Designing a minibinder against guanylate kinase

How can one small protein suit a surface that is acidic in one place, basic in another and aromatic in between? The target, guanylate kinase, poses this problem at a site built from strands, loops and helices. A binder must cover exposed rings while compensating the polar groups it takes away from water. All structures and binding outcomes here are computed, and none has been measured.

Target sequence: MAATPRGTSPVPPDARPRLTVLSGPSGVGKSTVVAHMRKEHPEVWLSVSATTRRPRPGEQHGVHYFFVSDEEMDKLIANGELLEWAEFAGNRYGTPRTAVLERLEAGEPVLLEIDLQGARQVRESMPEARLVFLAPPSWDELVRRLTGRGTEPPEVIERRLAAAKVELAAEPEFDQTLVNTSVEDVARELLALTNVV

Starting binder, 77 residues: QPPPPLRFANADSDDAREALFERAFNFQVAPEDILDYLEENGQAEAFLRFFERYAETADEDSPFFQFLRRIYERLRQ

The predicted pose of the binder on its target:
Amino acid sequence: MAATPRGTSPVPPDARPRLTVLSGPSGVGKSTVVAHMRKEHPEVWLSVSATTRRPRPGEQHGVHYFFVSDEEMDKLIANGELLEWAEFAGNRYGTPRTAVLERLEAGEPVLLEIDLQGARQVRESMPEARLVFLAPPSWDELVRRLTGRGTEPPEVIERRLAAAKVELAAEPEFDQTLVNTSVEDVARELLALTNVV
Amino acid sequence: QPPPPLRFANADSDDAREALFERAFNFQVAPEDILDYLEENGQAEAFLRFFERYAETADEDSPFFQFLRRIYERLRQ
Repeated sequence: MAATPRGTSPVPPDARPRLTVLSGPSGVGKSTVVAHMRKEHPEVWLSVSATTRRPRPGEQHGVHYFFVSDEEMDKLIANGELLEWAEFAGNRYGTPRTAVLERLEAGEPVLLEIDLQGARQVRESMPEARLVFLAPPSWDELVRRLTGRGTEPPEVIERRLAAAKVELAAEPEFDQTLVNTSVEDVARELLALTNVV
Repeated sequence: QPPPPLRFANADSDDAREALFERAFNFQVAPEDILDYLEENGQAEAFLRFFERYAETADEDSPFFQFLRRIYERLRQ
């Protein structure tokens, strides 16, 4: 029988939460669910991104962003140090692997809210992450949201519905589905998942 | 190797635009950066029309809606 080590130890790997990734179709209510969960449970950490953008007055490295050069960002990408990344407005943004792992190693819950393309990046870069798909209550409910007041031409509406079907078809790529029938209930379920080993 | 990033300049449908702005929202991109980009690239009117269509069906209380509305209102001024 091994003796218990003296002093503190990091949380063992089998007791660490997995990264939870929430994704799903546009318009399904991801940001509303996350905002509700975090209002009640601010301890769930959202990652601090790395960016090539220059800091604005008052922004601090490691607080608002990890501000990096283009060369540093190139190295992060090449070395697989970003779980997912995108370019926007001439600058690159990405989720640092090490920042996420440090929080998880400390036993802290981490949530990443992203679109379907970002979730696919995480599937490749961190296959152990728990990918959660937020689904609408029904196809009919999603159709009602997408057709709105009916002011658009029929071919525009048809294209939106076709895109929505493609997005819903992504569900099997995910480890779990939560159905957004009640923001409060879904937020509670999502919180529970962020703490599961 | 990660997949190629989404680029705003390459977004050619409302679904692609929404996805791009969701990524910007999730990365906490400042509305000022988006405004500067839209104006520098002649995309302001395209954004206004995108948001007007988006707003027909969107939940006005959602944080993502409010993010886009701030950009819309500043472009209209």

Each candidate mutates the best design so far and is compared with it. Mutations are always in the binder.

What do P3R and A24L do to the predicted strength of the complex? P3, in the binder's opening loop, touches the target's Q121, and A24, in helix 1, touches the target's F88.

Result: They strengthen it, and both are carried forward. R3 hydrogen-bonds to the target's Q121 and W85 backbone, while L24 stays against F88. Arginine offers donors that proline lacks, and leucine offers more nonpolar surface, so either could be responsible.

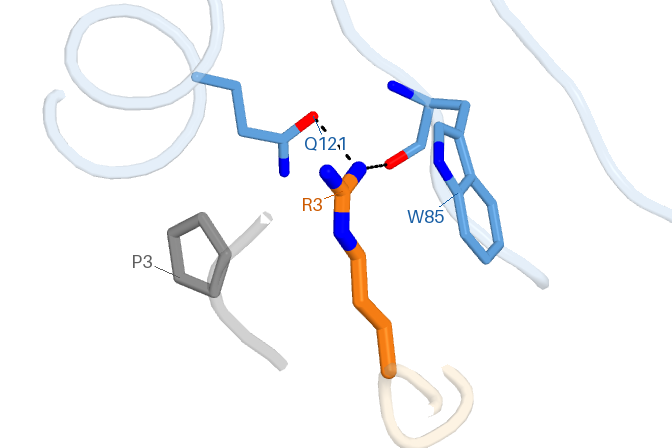
P3R by the target's W85 and Q121, with the old binder laid onto the new pose; old side chains are gray, new ones orange and target residues blue. These views use one predicted model apiece and draw its polar contacts as dashes; the description keeps to bonds found in a majority of the models.

Do R3Q and V29E reduce predicted affinity? R3 holds the target's W85 and Q121, and V29, in the loop after helix 1, lies against the target's F88 and Y93.

Result: Yes, sharply, and no reliable pose emerges. Burying a carboxylate between aromatic rings is probably costly, but losing the arginine may matter too.

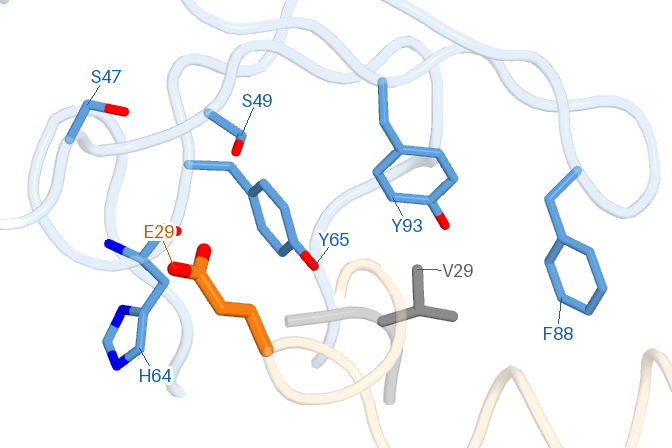
V29E laid onto the earlier design's pose, near the target's Y65, F88 and Y93.

Can we order D12S with V29L and expect to keep binding? The binder's loop residue D12 has no steady partner, and V29 meets the target's F88 and Y93.

Result: Yes, predicted binding holds steady, though neither mutation is kept. S12 remains unengaged, while L29 retains both rings and adds a backbone hydrogen bond to the target's Y65. This spot seems to accept a somewhat larger hydrocarbon.

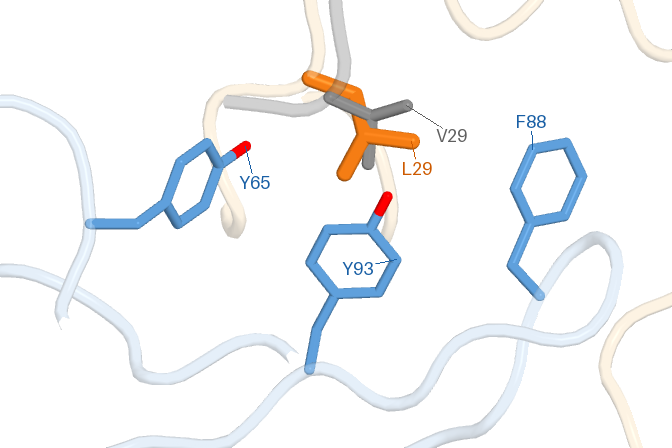
V29L with the target's Y65, F88 and Y93.

Does Y37F improve or worsen predicted binding? Y37, in the binder's helix 2, rests against the target's F88 and A89.

Result: It worsens it. F37 keeps both partners, but the binder's R3 loses its hydrogen bond to the target's Q121, and P5 leaves the target's E87. The local contacts do not explain why the hydroxyl matters.

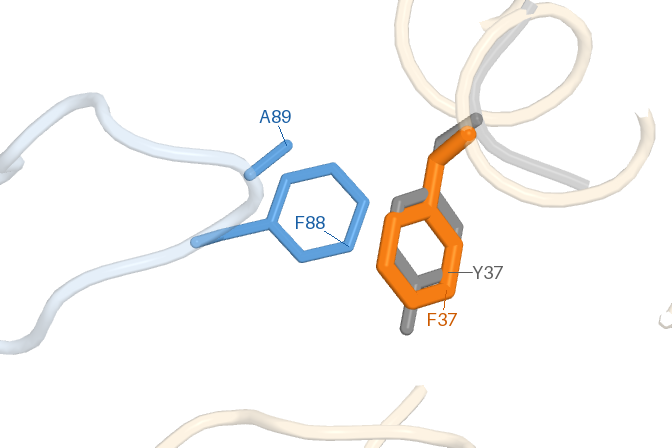
Y37F with the target's F88 and A89.

Is F27W expected to hurt binding? F27, ending the binder's helix 1, nestles against the target's E84, W85, Y93 and G94, and its backbone hydrogen-bonds to Y65.

Result: Yes, it is predicted to hurt. W27 gains a hydrogen bond to the target's E84 and a contact with A86, but gives up W85 and G94. The larger ring may be too bulky to settle here.

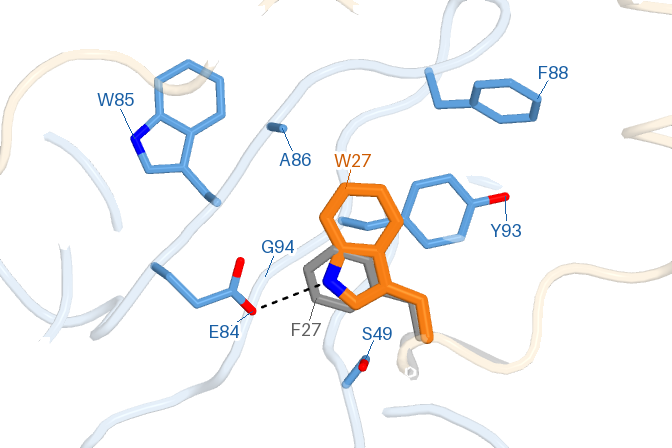
F27W among the target's E84, W85, A86, Y93 and G94.

What do P5K and D33Q do to the modelled complex? The binder's loop residue P5 touches the target's E87, and D33, in helix 2, forms salt bridges with the target's R53 and R56.

Result: They are predicted to weaken it. K5 touches E87 without a salt bridge, and Q33 hydrogen-bonds to the target's R53 and Y93. Neutral glutamine probably compensates two arginines poorly, although removing the proline could also loosen the loop.

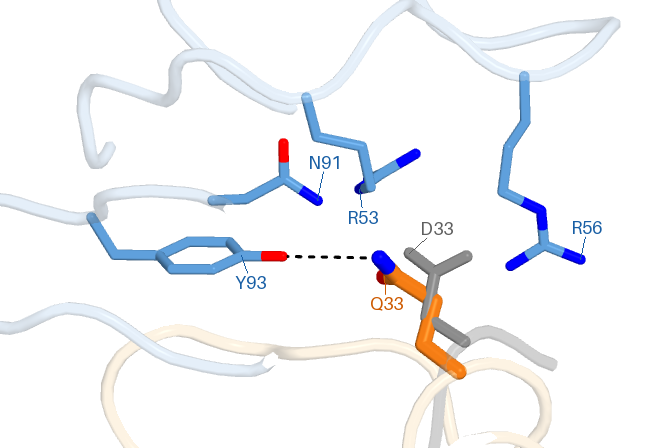
D33Q with the target's R53, R56 and Y93.

Does R23H reduce predicted affinity? R23, in the binder's helix 1, forms salt bridges with the target's E84 and D115 and hydrogen-bonds to the W85 backbone.

Result: Yes, by a large margin. H23 reaches only D115, with a hydrogen bond, and the binder's opening loop loses contacts as well. Short and mostly neutral, histidine seems unable to span the two acids.

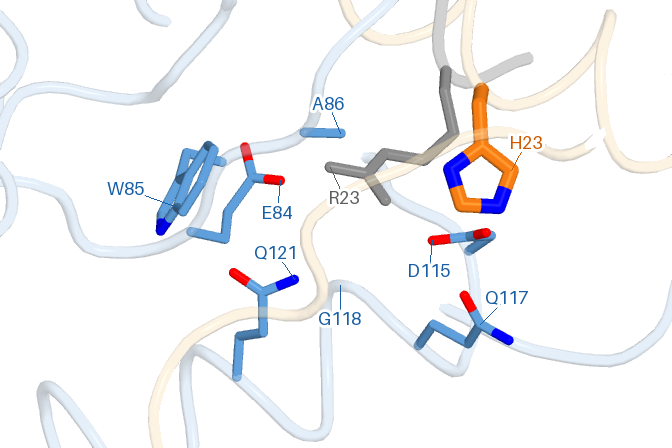
R23H with the target's E84, W85 and D115.

Can we order L6H with I34F and expect to keep binding? L6, in the opening loop, touches the target's A86 and pairs backbone to backbone with E87. I34, in helix 2, leans on the target's F88.

Result: No, predicted binding drops steeply. H6 only grazes E87, F34 only grazes F88, and the binder's R3 leaves the target's Q121. Rings may fit poorly where branched side chains sat, though the blame cannot be divided.

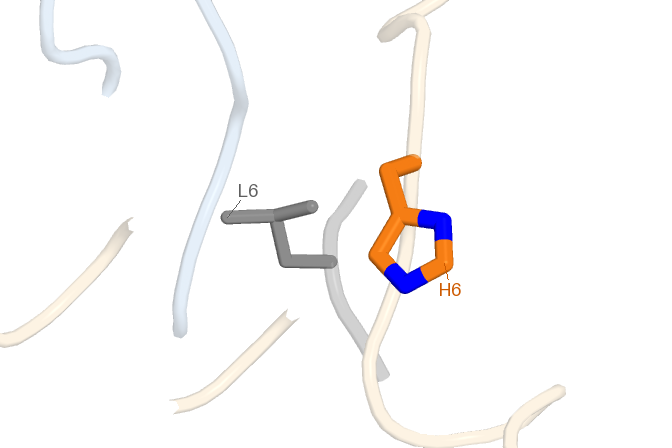
L6H, with the old binder laid onto the new pose and no target residue near enough to draw.

Is P63S predicted to improve or worsen binding? P63, in the binder's helix 4, sits against the target's A35.

Result: It worsens it. S63 hardly reaches the target's S31 and A35, and contacts shift along the binder's opening loop. Proline probably supplies a rigid, nonpolar surface that serine cannot.

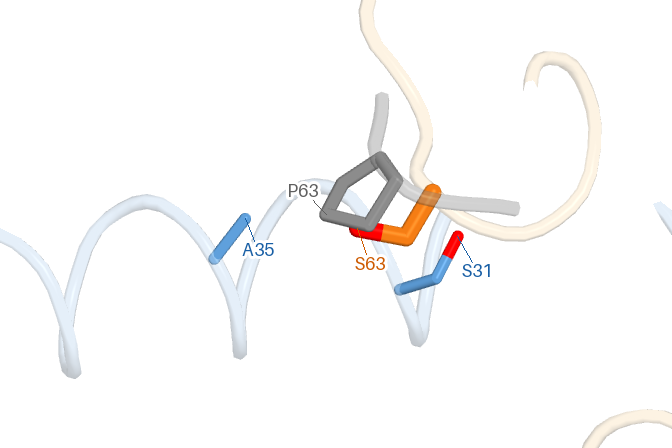
P63S with the target's S31 and A35.

Is F27L expected to hurt binding? The binder's F27 still contacts the target's E84, W85, Y93 and G94, with its backbone bonded to Y65.

Result: No, it is predicted to help, and it is carried forward. L27 keeps Y93 and makes a backbone hydrogen bond to the target's S49, while the binder's Q28 gains bonds to the target's S47 and S49 backbones. Leucine beats phenylalanine, which beats tryptophan, suggesting that less bulk lets this segment seat itself and form polar bonds.

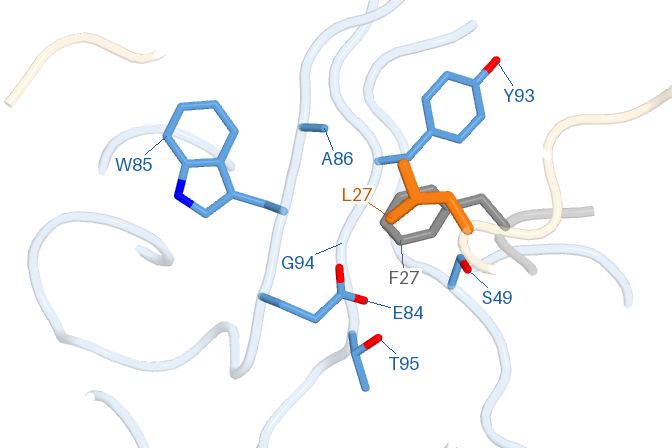
F27L among the target's S49, E84, W85, Y93 and G94.

What do E18Y and R23M do to predicted binding strength? In helix 1, E18 touches the target's S26, while R23 bridges the target's E84 and D115 and bonds to the W85 backbone.

Result: They weaken it greatly. Y18 adds a hydrogen bond to the target's G27 backbone, but M23 merely touches the target's A86. Given R23H, the lost salt bridges are the likelier cause: methionine has length but no charge.

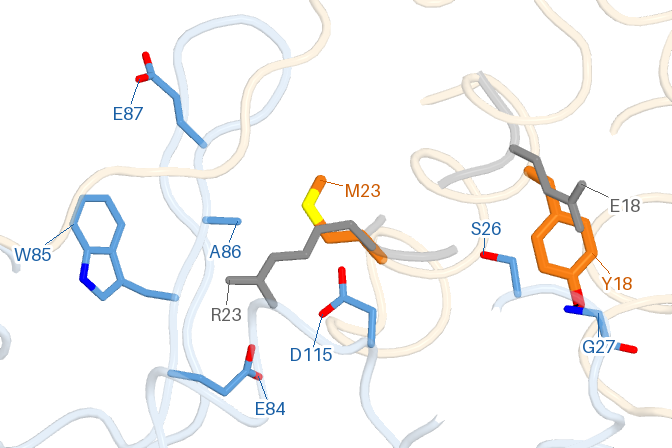
R23M and E18Y with the target's S26, G27, E84, A86 and D115.

Do F25Y and D36E reduce predicted affinity? F25, in helix 1, lies against the target's S31, and D36, in helix 2, forms a salt bridge with the target's R56.

Result: No, they raise it, and both are carried forward. Each keeps its partner, and the binder's E56 gains a hydrogen bond to the target's T151. Glutamate's extra reach or tyrosine's more polar ring might help, but the contacts give no clear explanation.

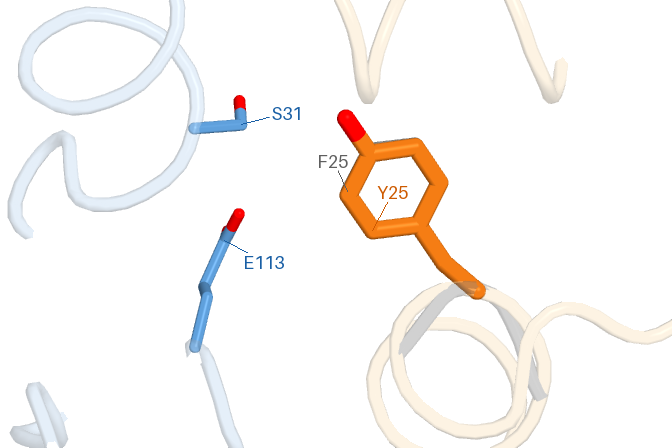
F25Y with the target's S31 and E113.

Can we order Q28F with T57Y and expect to keep binding? The binder's loop residue Q28 hydrogen-bonds to the target's S47, S49 and Y65, and T57, in helix 3, touches the target's G148.

Result: No, predicted binding falls heavily, leaving no trustworthy pose. Phenylalanine cannot reproduce glutamine's side-chain hydrogen bonds, and tyrosine may crowd the target's loop. Either could be decisive.

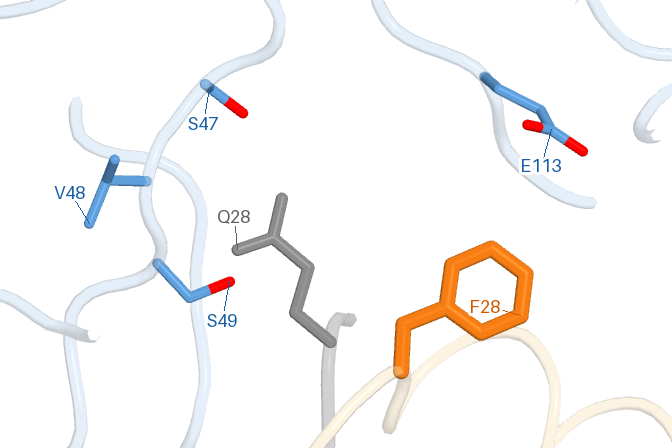
Q28F laid onto the earlier design's pose, near the target's S47, V48, S49 and E113.

Does D15A improve or worsen predicted binding? D15, in the binder's helix 1, makes a salt bridge and a hydrogen bond with the target's R160 and touches A163.

Result: Neither; it looks neutral and is not kept. A15 just brushes A163. The lost salt bridge may be worth little because water competes for both charges.

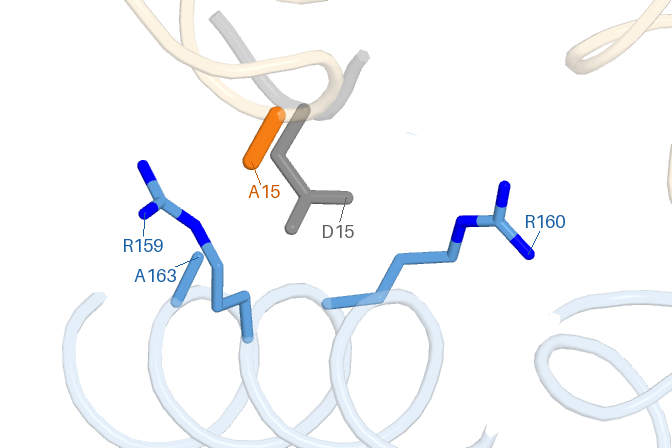
D15A with the target's R159, R160 and A163.

Are N26G and I34V expected to hurt binding? N26, in helix 1, touches the target's E113 and I114, and I34, in helix 2, meets the target's F88.

Result: No, predicted binding is essentially unchanged, and neither is kept. G26 nearly loses both partners, while V34 still reaches F88. A smaller branched side chain apparently covers the ring well enough.

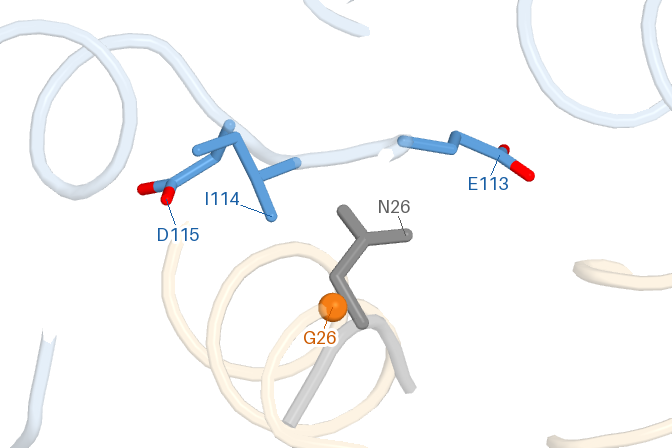
N26G with the target's E113, I114 and D115.

What does L6F do to the predicted strength of the complex? The binder's L6 touches the target's A86 and shares a backbone hydrogen bond with E87.

Result: It weakens it greatly. F6 moves to the target's F88, the backbone pairing disappears, and the binder's R3 loses its bonds to the target's W85 and Q121. As histidine may have done, the ring seems to pry the loop off the target's strand.

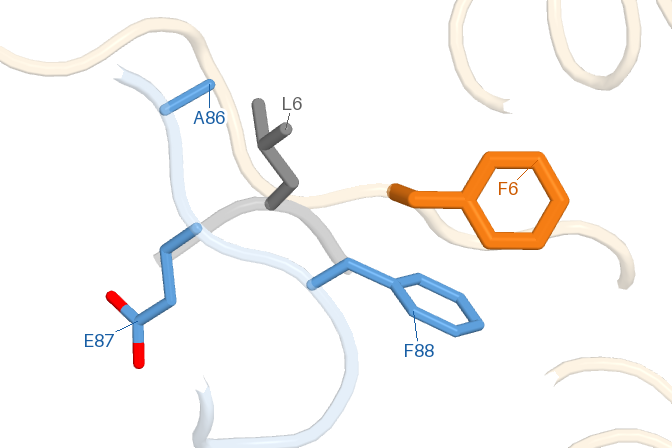
L6F with the target's A86, E87 and F88.

Does E22K reduce predicted affinity? E22, in the binder's helix 1, forms a salt bridge with the target's K30, hydrogen-bonds to the G27 backbone and touches S26.

Result: Yes, it reduces it. K22 pairs with the target's E113 instead, and the pose shifts, separating the binder's D15 and E18 from their former partners. The new salt bridge apparently cannot repay that displacement.

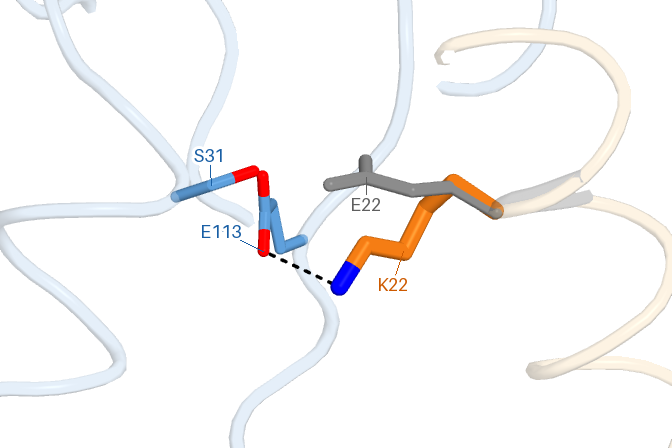
E22K with the target's S31 and E113, the old binder laid onto the new pose.

Can we order P4N with N26G and expect to keep binding? The binder's loop residue P4 has no steady partner, and N26 touches the target's E113 and I114.

Result: Yes, predicted binding holds steady, and neither mutation is kept. N4 stays unengaged, and G26 again makes only faint contact. Two neutral candidates now suggest that asparagine 26 contributes little.

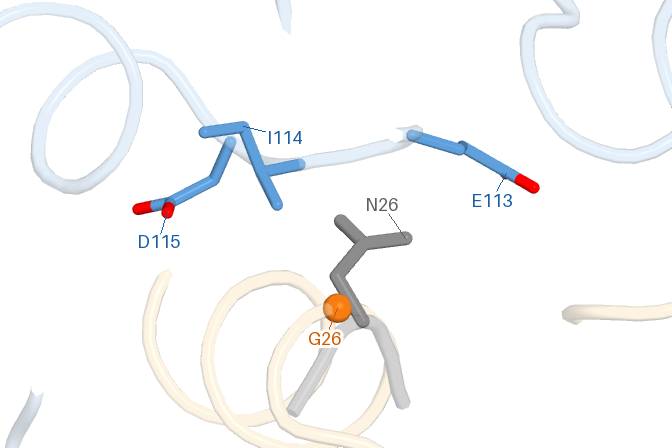
N26G beside the target's E113, I114 and D115.

The best design overall carries P3R, A24L, F25Y, F27L and D36E. It is predicted to bind far better than the starting binder, with a confidently modelled interface.

Final binder: QPRPPLRFANADSDDAREALFERLYNLQVAPEDILEYLEENGQAEAFLRFFERYAETADEDSPFFQFLRRIYERLRQ

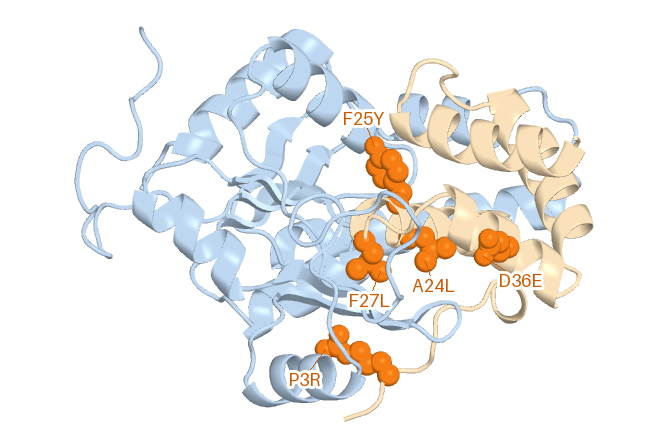
The final complex, with the target pale blue, the binder pale orange and side chains that differ from the start as orange spheres.

So what does this target want? The predictions favor arginine at binder position 23, spanning the target's E84 and D115, and an acid at 22 facing the target's K30. Acids at binder positions 33 and 36, facing the target's R53 and R56, also appear suitable, as do arginine at 3 and glutamine at 28 for hydrogen bonding to the target's backbone, though these were tested only in paired mutations.

Around the target's F88 and Y93, the predictions favor branched hydrocarbons at binder positions 24, 27, 29 and 34, with tyrosine at 37. They also favor leucine at 6 against the target's strand and proline at 63 against its helix, while binder positions 4, 12, 15 and 26 look tolerant. They argue against rings at 6 and 27, removing the charge at 23 or reversing it at 22, and, less certainly, against an acid at 29 or rings at 28, 34 and 57.